# Design review of a minibinder against a bacterial SRPBCC family protein

The starting design is an 88-residue minibinder with three helices, modelled against a bacterial SRPBCC family protein. Its first two helices lie against a largely hydrophobic helical stretch of the target, while its third helix and tail reach between that stretch and the target's strands. Every structure and binding effect described here is a computational prediction, not a measurement.

Target sequence: MIVDAQVTIQAPRAAVWAAVADIEHSASMVSGILGIEIVERPAVGLTGLRRRETRDFFGKPATVEKWITEAAEGAYYRTRAESDGCVFLATMQVVDGADGTTILSTVHDSQPVNLGARLMMLPMGLLFKRVARKALRRDIRAAVEEPGRHAIH

Starting binder sequence: GLSKAEQYAVVAYFVLEMLEDPKEKKEVLAELEKLAKENGFYDPNIKISVSDKGEISVKNENMSEEEFKKKVKEKADKMKKFGISMQN

Here is the predicted structure of the unmutated complex.
């Protein structure tokens, strides 16, 4: 199942890239991230970066491990996670927009390997589309356009 | 255990609970029912409804609403981890 979202940000591509590629600072930008622990850091670039991400989801924290499988500096990175019979693949991409703006987009591909995962993925995907749009528009865009004024929820 | 339709309905209930806007809950409920029918997870004997105030109710001939909500709570941690894994 594929879910995508995008937002236009009033900043140059390099500035947007610097914000989204700084994995540790994403905890201060994105509502609901309680903390990020870097488990493995590559010597160069983002490929191979592995993190444990703790989030508050409706009043109870949970931790998920994620790792970057592919990256092109200044353009995109891909993240993989695995949970409950599903493989999650996410691409974060930045492209030049009009008049010095940037289009920030995410594409999420959730791949269930069994019936139980499919039963969970289909309804959760409807919720997730709304969460992804909110994260782009309320958290990331605001943090890049107005540093130090973003809200944490 | 639970039938496929019951398992789907538990996750659907969780999804509706996470939404705040009553109009959005009703829209998503319609989408959830469409997905259930398209994927063979629909059971007409399981009825989920959303009031104009956003209150969610469930009617199932095989399980009380109390039992149903207990199943939602039992699956909550798994659904939360799943939802977190779907995020960047």
């Amino acid at each position: 199942m594929i879910v995508d979202a995008q937002v236009t940000i009033q900043a140059p591509r390099a500035a947007v890239w610097a914000a989204v590629a700084d994995i540790e600072h994403s905890a201060s930008m994105v509502s609901g991230i309680l903390g990020i622990e870097i488990v493995e850091r590559p010597a160069v670039g983002l490929t191979g970066l592995r993190r444990r991400e703790t989030r508050d989801f409706f009043g109870k924290p949970a931790t998920v491990e994620k790792w970057i499988t592919e990256a092109a500096e200044g353009a995109y990175y891909r993240t993989r996670a695995e949970s409950d019979g599903c493989v999650f693949l996410a691409t974060m991409q930045v492209v030049d927009g009009a008049d010095g703006t940037t289009i920030l987009s995410t594409v999420h591909d959730s791949q269930p390997v069994n019936l139980g995962a499919r039963l969970m993925m289909l309804p959760m995907g409807l919720l997730f589309k709304r969460v992804a749009r909110k994260a782009l528009r309320r958290d990331i865009r605001a943090a890049v356009e107005e540093p130090g004024r973003h809200a944490i929820h | 255990g639970l039938s496929k339709a019951e398992q789907y309905a538990v996750v659907a209930y969780f999804v509706l609970e996470m939404l705040e806007d009553p109009k959005e809950k009703k829209e998503v409920l319609a989408e959830l029912e469409k997905l259930a029918k398209e994927n063979g997870f629909y059971d007409p004997n399981i009825k989920i409804s959303v009031s104009d105030k956003g209150e969610i109710s469930v009617k199932n001939e095989n399980m009380s609403e109390e039992e149903f909500k207990k199943k939602v709570k039992e699956k909550a941690d798994k659904m939360k981890k799943f939802g977190i894994s779907m995020q960047n």

Binder helix 1 covers target Leu119, Pro123, Met124 and Leu127. Helix 2 meets target Leu126 and forms salt bridges to Arg130. Near the end of helix 3, binder Phe82 sits among target Cys86, Phe88, Met120 and Met121. Each step changes the current lead, initially this design.

1. Binder Lys4, which rests on target Leu115 at the start of helix 1, changes to Pro. Predicted affinity rises, and the variant becomes the current lead. Proline only grazes target Leu115 and Leu119, while the distant binder tail gains a hydrogen bond to target Thr79 and loses others. The local contacts do not explain the gain, though proline may suit a helix's first turn.

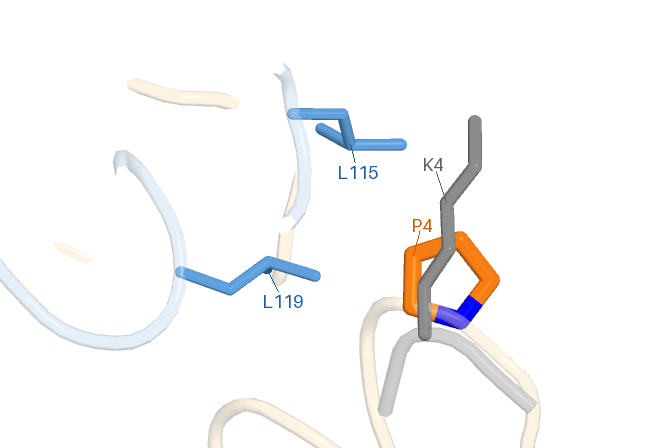
Lys4 to Pro beside target Leu115 and Leu119, with the old side chain gray, the new one orange and target residues blue. Each close-up shows one of several predicted models, with close polar atoms joined by dashes; the text goes by what most predictions agree on, which may be fewer bonds.

2. In helix 2, Leu35 to Met replaces a side chain lying against target Leu126. Predicted affinity holds about level, so Leu35 stays. Methionine touches target Leu122 and Leu126, and probably provides much the same hydrophobic cover.

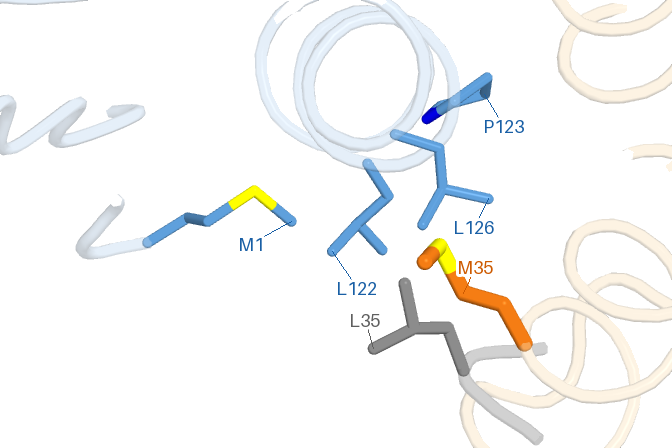
Leu35 to Met near target Leu122, Pro123 and Leu126.

3. Phe82 to Leu shrinks the residue seated among target Cys86, Phe88, Met120 and Met121. The change is predicted to impair binding and is dropped. Leucine keeps those neighbours and adds target Met124, which suggests that the fit of a flat aromatic ring matters more than how many residues are reached.

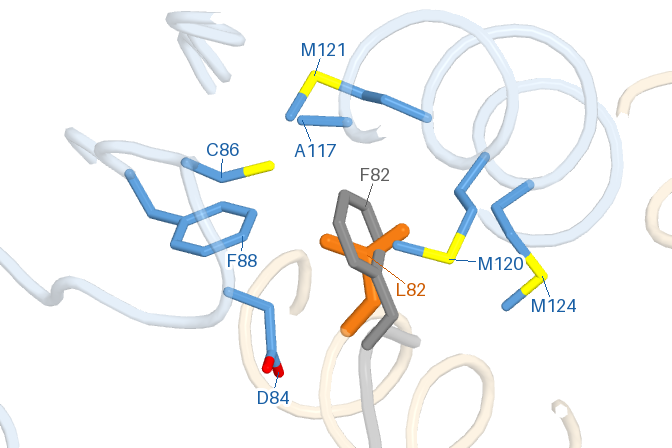
Phe82 to Leu among target Cys86, Phe88, Met120, Met121 and Met124.

4. Binder Val28, next to target Arg130 in the current lead, changes to Phe. There is little effect on predicted affinity, and valine remains. The ring also reaches target Leu126 and Leu127, but binder Glu24 loses its salt bridge to target Arg130, so gain and loss may cancel.

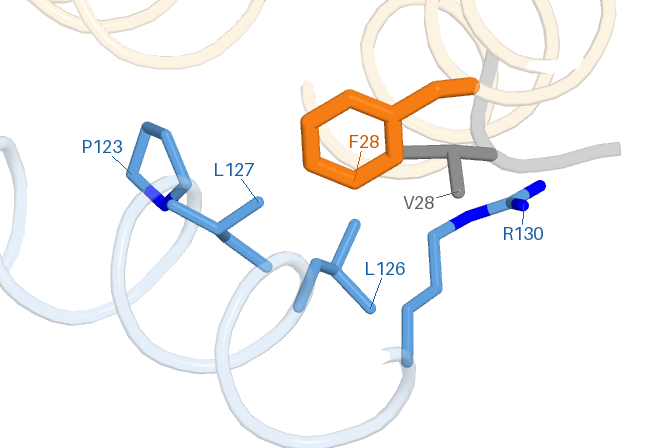
Val28 to Phe beside target Leu126, Leu127 and Arg130.

5. This step pairs Asp77 to Leu with Ser85 to Thr in helix 3. The aspartate has no lasting target contact, and the serine touches target Phe88. Predicted affinity is essentially unchanged, and neither is kept. Leu77 also finds no steady partner, while Thr85 extends to target Val64, Ala81 and Ser83 without evident benefit to the pair.

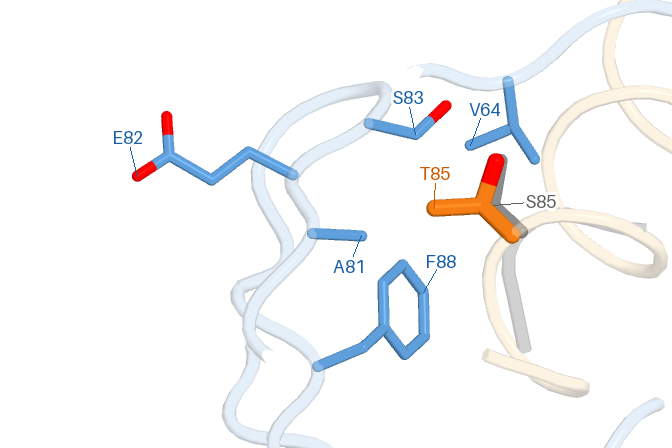
Ser85 to Thr near target Val64, Ala81, Ser83 and Phe88.

6. Pro4 to Glu comes with Phe41 to Tyr. The proline skims target Leu115 and Leu119, and the loop phenylalanine covers both of these and Leu122. With predicted affinity about the same, the current lead stands. Glu4 rests on target Leu115, and Tyr41 preserves the ring's contacts. Proline may therefore be only one of several acceptable residues at position 4.

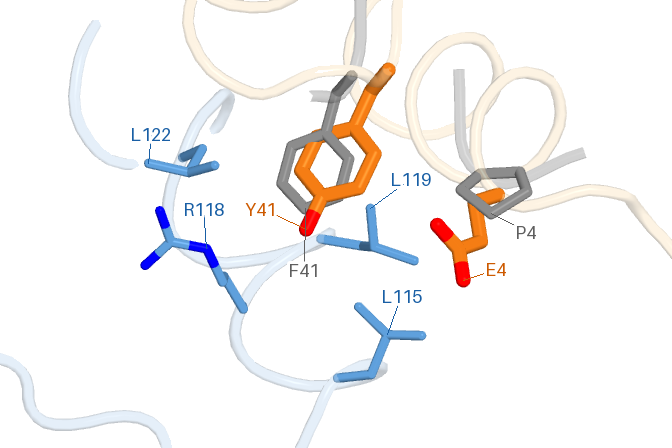
Phe41 to Tyr and Pro4 to Glu around target Leu115, Leu119 and Leu122.

7. Tyr8 to Trp enlarges a helix 1 ring lying over target Leu119 and Pro123. Predicted affinity hardly moves, and the change is set aside. Tryptophan keeps both contacts and adds target Leu122, so the patch seems to accept a larger ring without rewarding it.

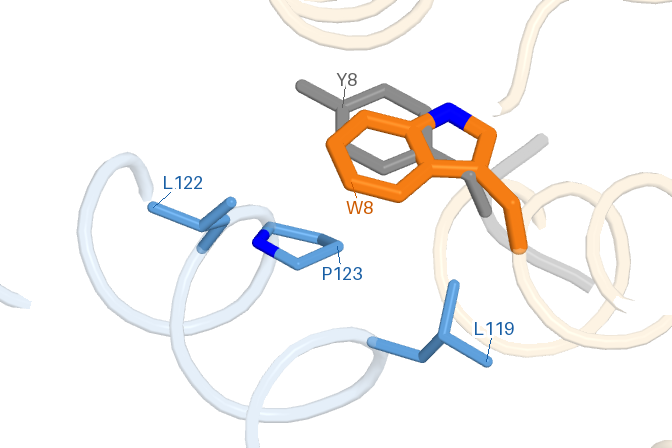
Tyr8 to Trp against target Leu119, Leu122 and Pro123.

8. Helix 1 receives Gln7 to Ile, beside target Leu119, and Phe14 to Lys, beside target Phe57 and Met124. The pair is predicted to leave binding much as it is, and is not adopted. Ile7 still meets target Leu119, while Lys14 shifts to target Phe58. New contacts from binder helix 3 may compensate for the missing ring.

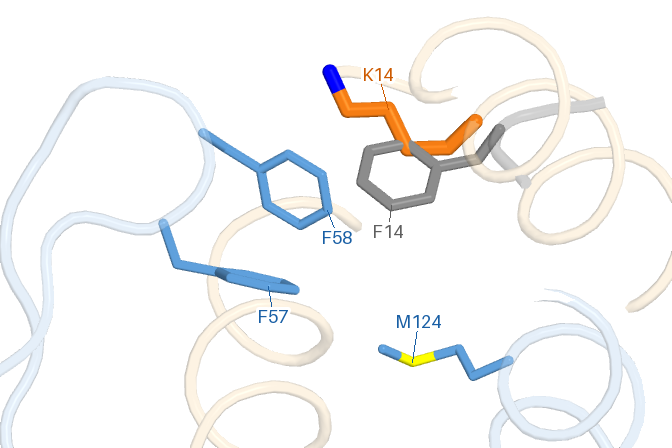
Phe14 to Lys near target Phe57, Phe58 and Met124.

9. Glu24 to Asp shortens a salt-bridge partner of target Arg130, and Phe82 to Trp enlarges the ring between target Phe88 and Met120. Predicted affinity decreases, so both are dropped. Asp24 keeps the bridge but loses its packing against the arginine, while Trp82 retains the pocket contacts and adds target Met124. The indole may fit awkwardly, though either change could be responsible.

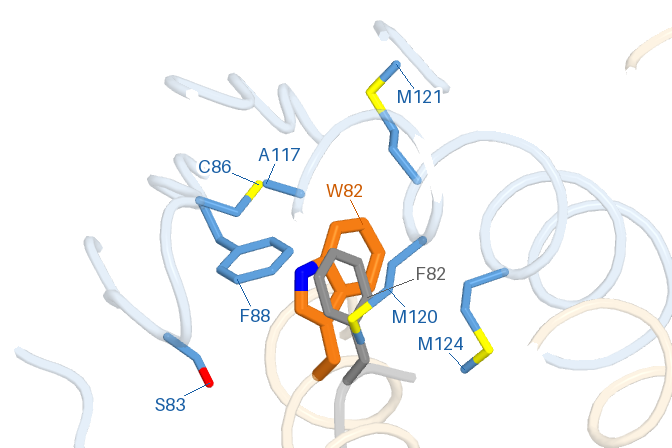
Phe82 to Trp among target Cys86, Phe88, Met120, Met121 and Met124.

10. Gln7 to Trp is combined with Met86 to Glu. The glutamine touches target Leu119, and the methionine lies among target Phe88, Met124, Gly125 and Phe128. Predicted affinity falls, and the current lead is retained. Trp7 scarcely reaches target Leu119. Glu86 hydrogen-bonds to target Ser110 but leaves Met124 and Gly125. Placing a charge in these nonpolar surroundings is a plausible cost, although it is not tested alone.

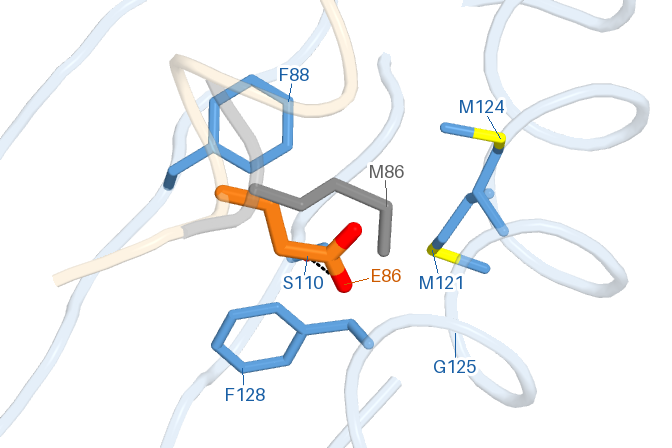
Met86 to Glu near target Phe88, Ser110, Met124 and Phe128.

11. Gly83 to Leu and Ser85 to Leu add bulk to helix 3, where the glycine brushes target Phe57 and Met124 and the serine meets target Phe88. Together they are predicted to impair binding, and neither is kept. Leu83 contacts target Phe57, Met124, Leu127 and Phe128, and Leu85 adds target Val64. However, binder Phe14 loses target Phe57 and binder Ile84 loses target Ala62, hinting that one or both leucines displace neighbouring packing.

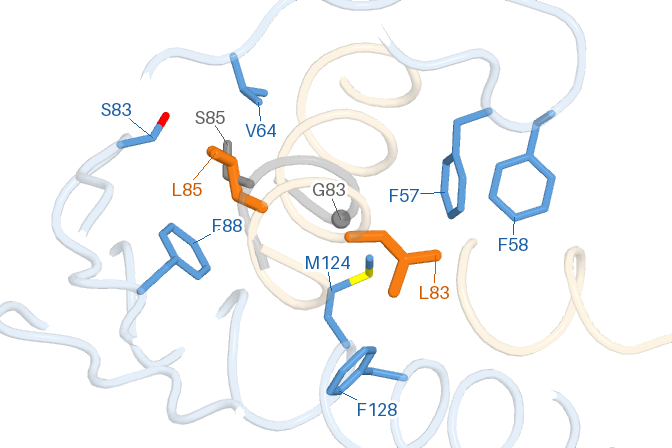
Gly83 to Leu and Ser85 to Leu among target Phe57, Val64, Phe88, Met124 and Phe128.

12. Tyr8 to Phe removes a hydroxyl from the ring on target Leu119 and Pro123, while Gly83 to Phe replaces the glycine near target Phe57 and Met124. Predicted affinity increases, and both changes enter the current lead. Phe8 keeps the same partners, and Phe83 spans target Phe57, Met124, Leu127, Phe128 and Val131. Filling this hydrophobic hollow with a ring is the likelier explanation, but the two effects are not separated.

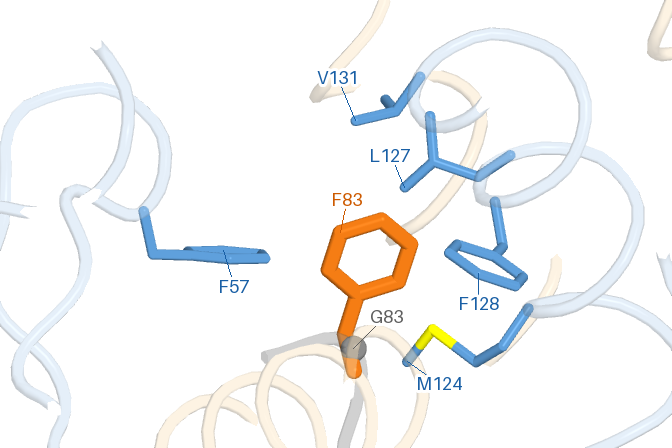
Gly83 to Phe among target Phe57, Met124, Leu127, Phe128 and Val131.

13. Binder Met18, against target Phe57, Phe58 and Leu127, changes to Gln. Predicted affinity stays similar, and methionine is retained. Glutamine reaches the same residues, so length may count for more than hydrophobicity here.

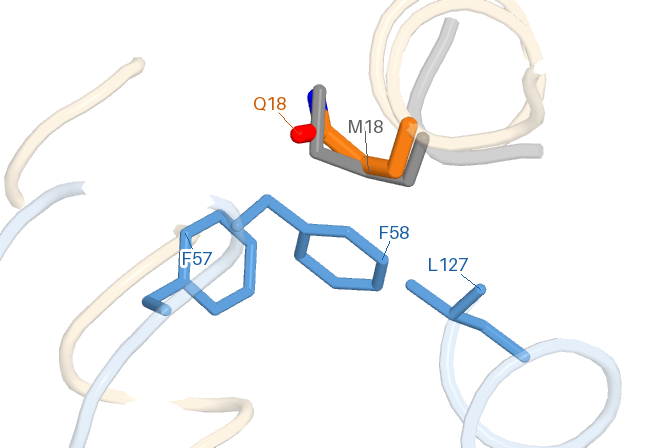
Met18 to Gln beside target Phe57, Phe58 and Leu127.

14. Phe82 to Tyr adds a hydroxyl in the pocket by target Cys86 and Phe88, and Phe83 to Gly removes the ring between target Phe57 and Phe128. Predicted affinity falls, so both phenylalanines stay. Tyr82 hydrogen-bonds to the backbone of target Asp84, but Gly83 loses target Leu127, Phe128 and Val131. The emptied hollow could explain the decline, leaving tyrosine's own effect uncertain.

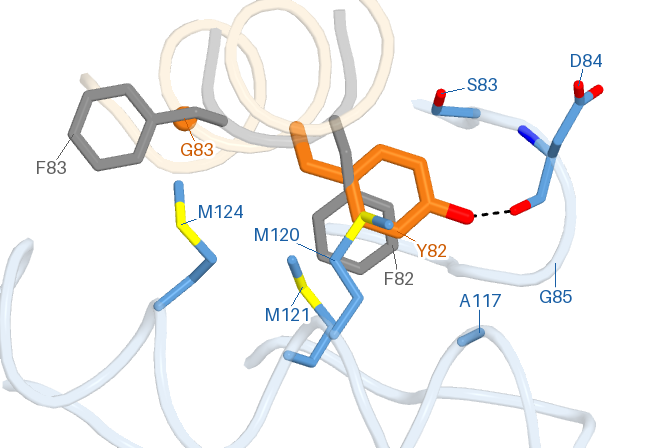
Phe82 to Tyr and Phe83 to Gly near target Asp84, Ala117, Met120 and Met124.

15. Phe8 to Ser replaces the ring over target Leu119 and Pro123, and Glu24 to Tyr replaces a carboxylate paired with target Arg130. Predicted affinity decreases sharply, and the variant is discarded. Its modelled placement is too uncertain for contacts to be read. Losing hydrophobic cover and a salt bridge together may be the cause.

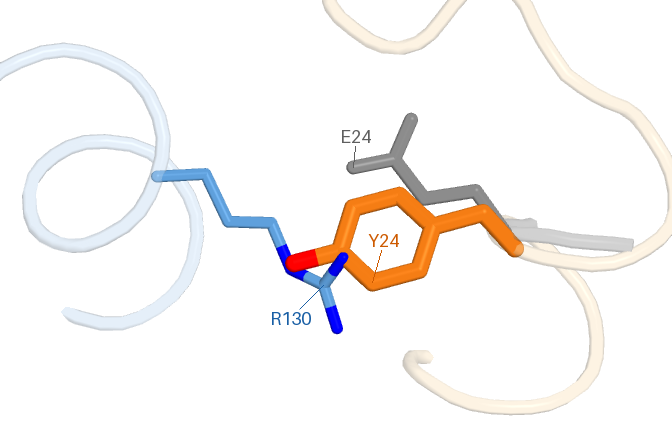
Glu24 to Tyr beside target Arg130, with the variant laid onto the earlier design's pose.

16. Asn39 to His accompanies Phe82 to Trp. The asparagine hydrogen-bonds to target Arg118 and touches Leu122, while the phenylalanine occupies the pocket by target Phe88. The combination is predicted to impair binding severely and is dropped. Both new residues keep their predecessors' partners, so those contacts do not explain the loss. Trp82 is shared with step 9, which casts suspicion on its bulk without clearing His39.

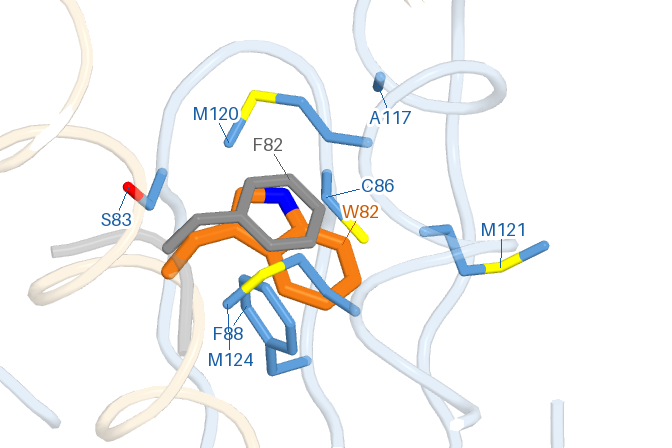
Phe82 to Trp among target Cys86, Phe88, Met120 and Met121.

17. Ser85 to Ala takes the hydroxyl from a binder residue touching target Phe88. Predicted affinity is about equal, and serine stays. Alanine keeps the contact, suggesting that the hydroxyl contributes little.

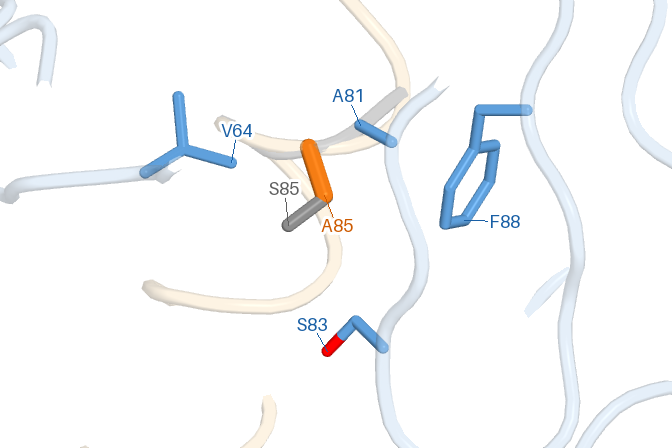
Ser85 to Ala near target Val64, Ala81, Ser83 and Phe88.

18. Binder Ile84, lying across target Arg55, Phe57, Ala62 and Val64, changes to Lys. Predicted affinity falls steeply, and isoleucine is kept. Of those partners, lysine retains only Phe57. It probably sacrifices close hydrophobic packing on the strands, and its charge may be unwelcome near target Arg55.

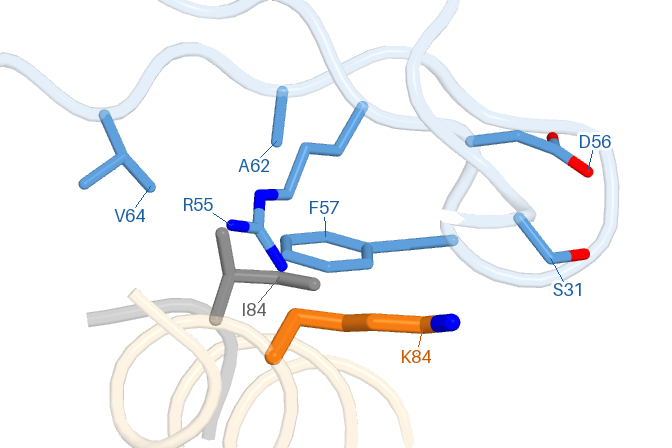
Ile84 to Lys beside target Arg55, Phe57, Ala62 and Val64.

The best design overall comes from step 12 and carries Lys4 to Pro, Tyr8 to Phe and Gly83 to Phe. Its predicted affinity is far higher than that of the starting design, and its interface is modelled with confidence.

Final binder sequence: GLSPAEQFAVVAYFVLEMLEDPKEKKEVLAELEKLAKENGFYDPNIKISVSDKGEISVKNENMSEEEFKKKVKEKADKMKKFFISMQN

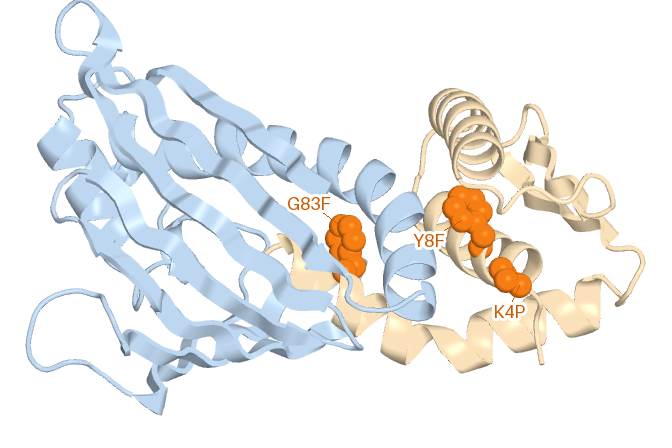
The final complex, with the target pale blue, the binder pale orange and the changed binder side chains Pro4, Phe8 and Phe83 as orange spheres.

The predictions favor a hydrophobic cluster at the end of binder helix 3, set between the target's strands and its helical stretch. Single changes give the clearest evidence: Phe is preferred to Leu at binder position 82, and Ile is strongly preferred to Lys at 84. Paired changes point less directly to Phe at 83 and a nonpolar residue such as Met at 86. A small side chain is enough at 85.

Along the other binder helices, the predictions support an aromatic residue at 8 over target Leu119 and Pro123, and Glu at 24 facing target Arg130, though their separate contributions are unresolved. Pro is favored over Lys at binder position 4, while 18, 28 and 35 tolerate the alternatives tried. Besides Leu82 and Lys84, the binder residues to avoid are those seen only in pairs with lower predicted affinity, notably Trp82, Glu86, Leu83 with Leu85, and Ser8 with Tyr24. Extra contacts alone often bring no predicted gain, so this target appears to reward side chains that match the shape of its hydrophobic pockets.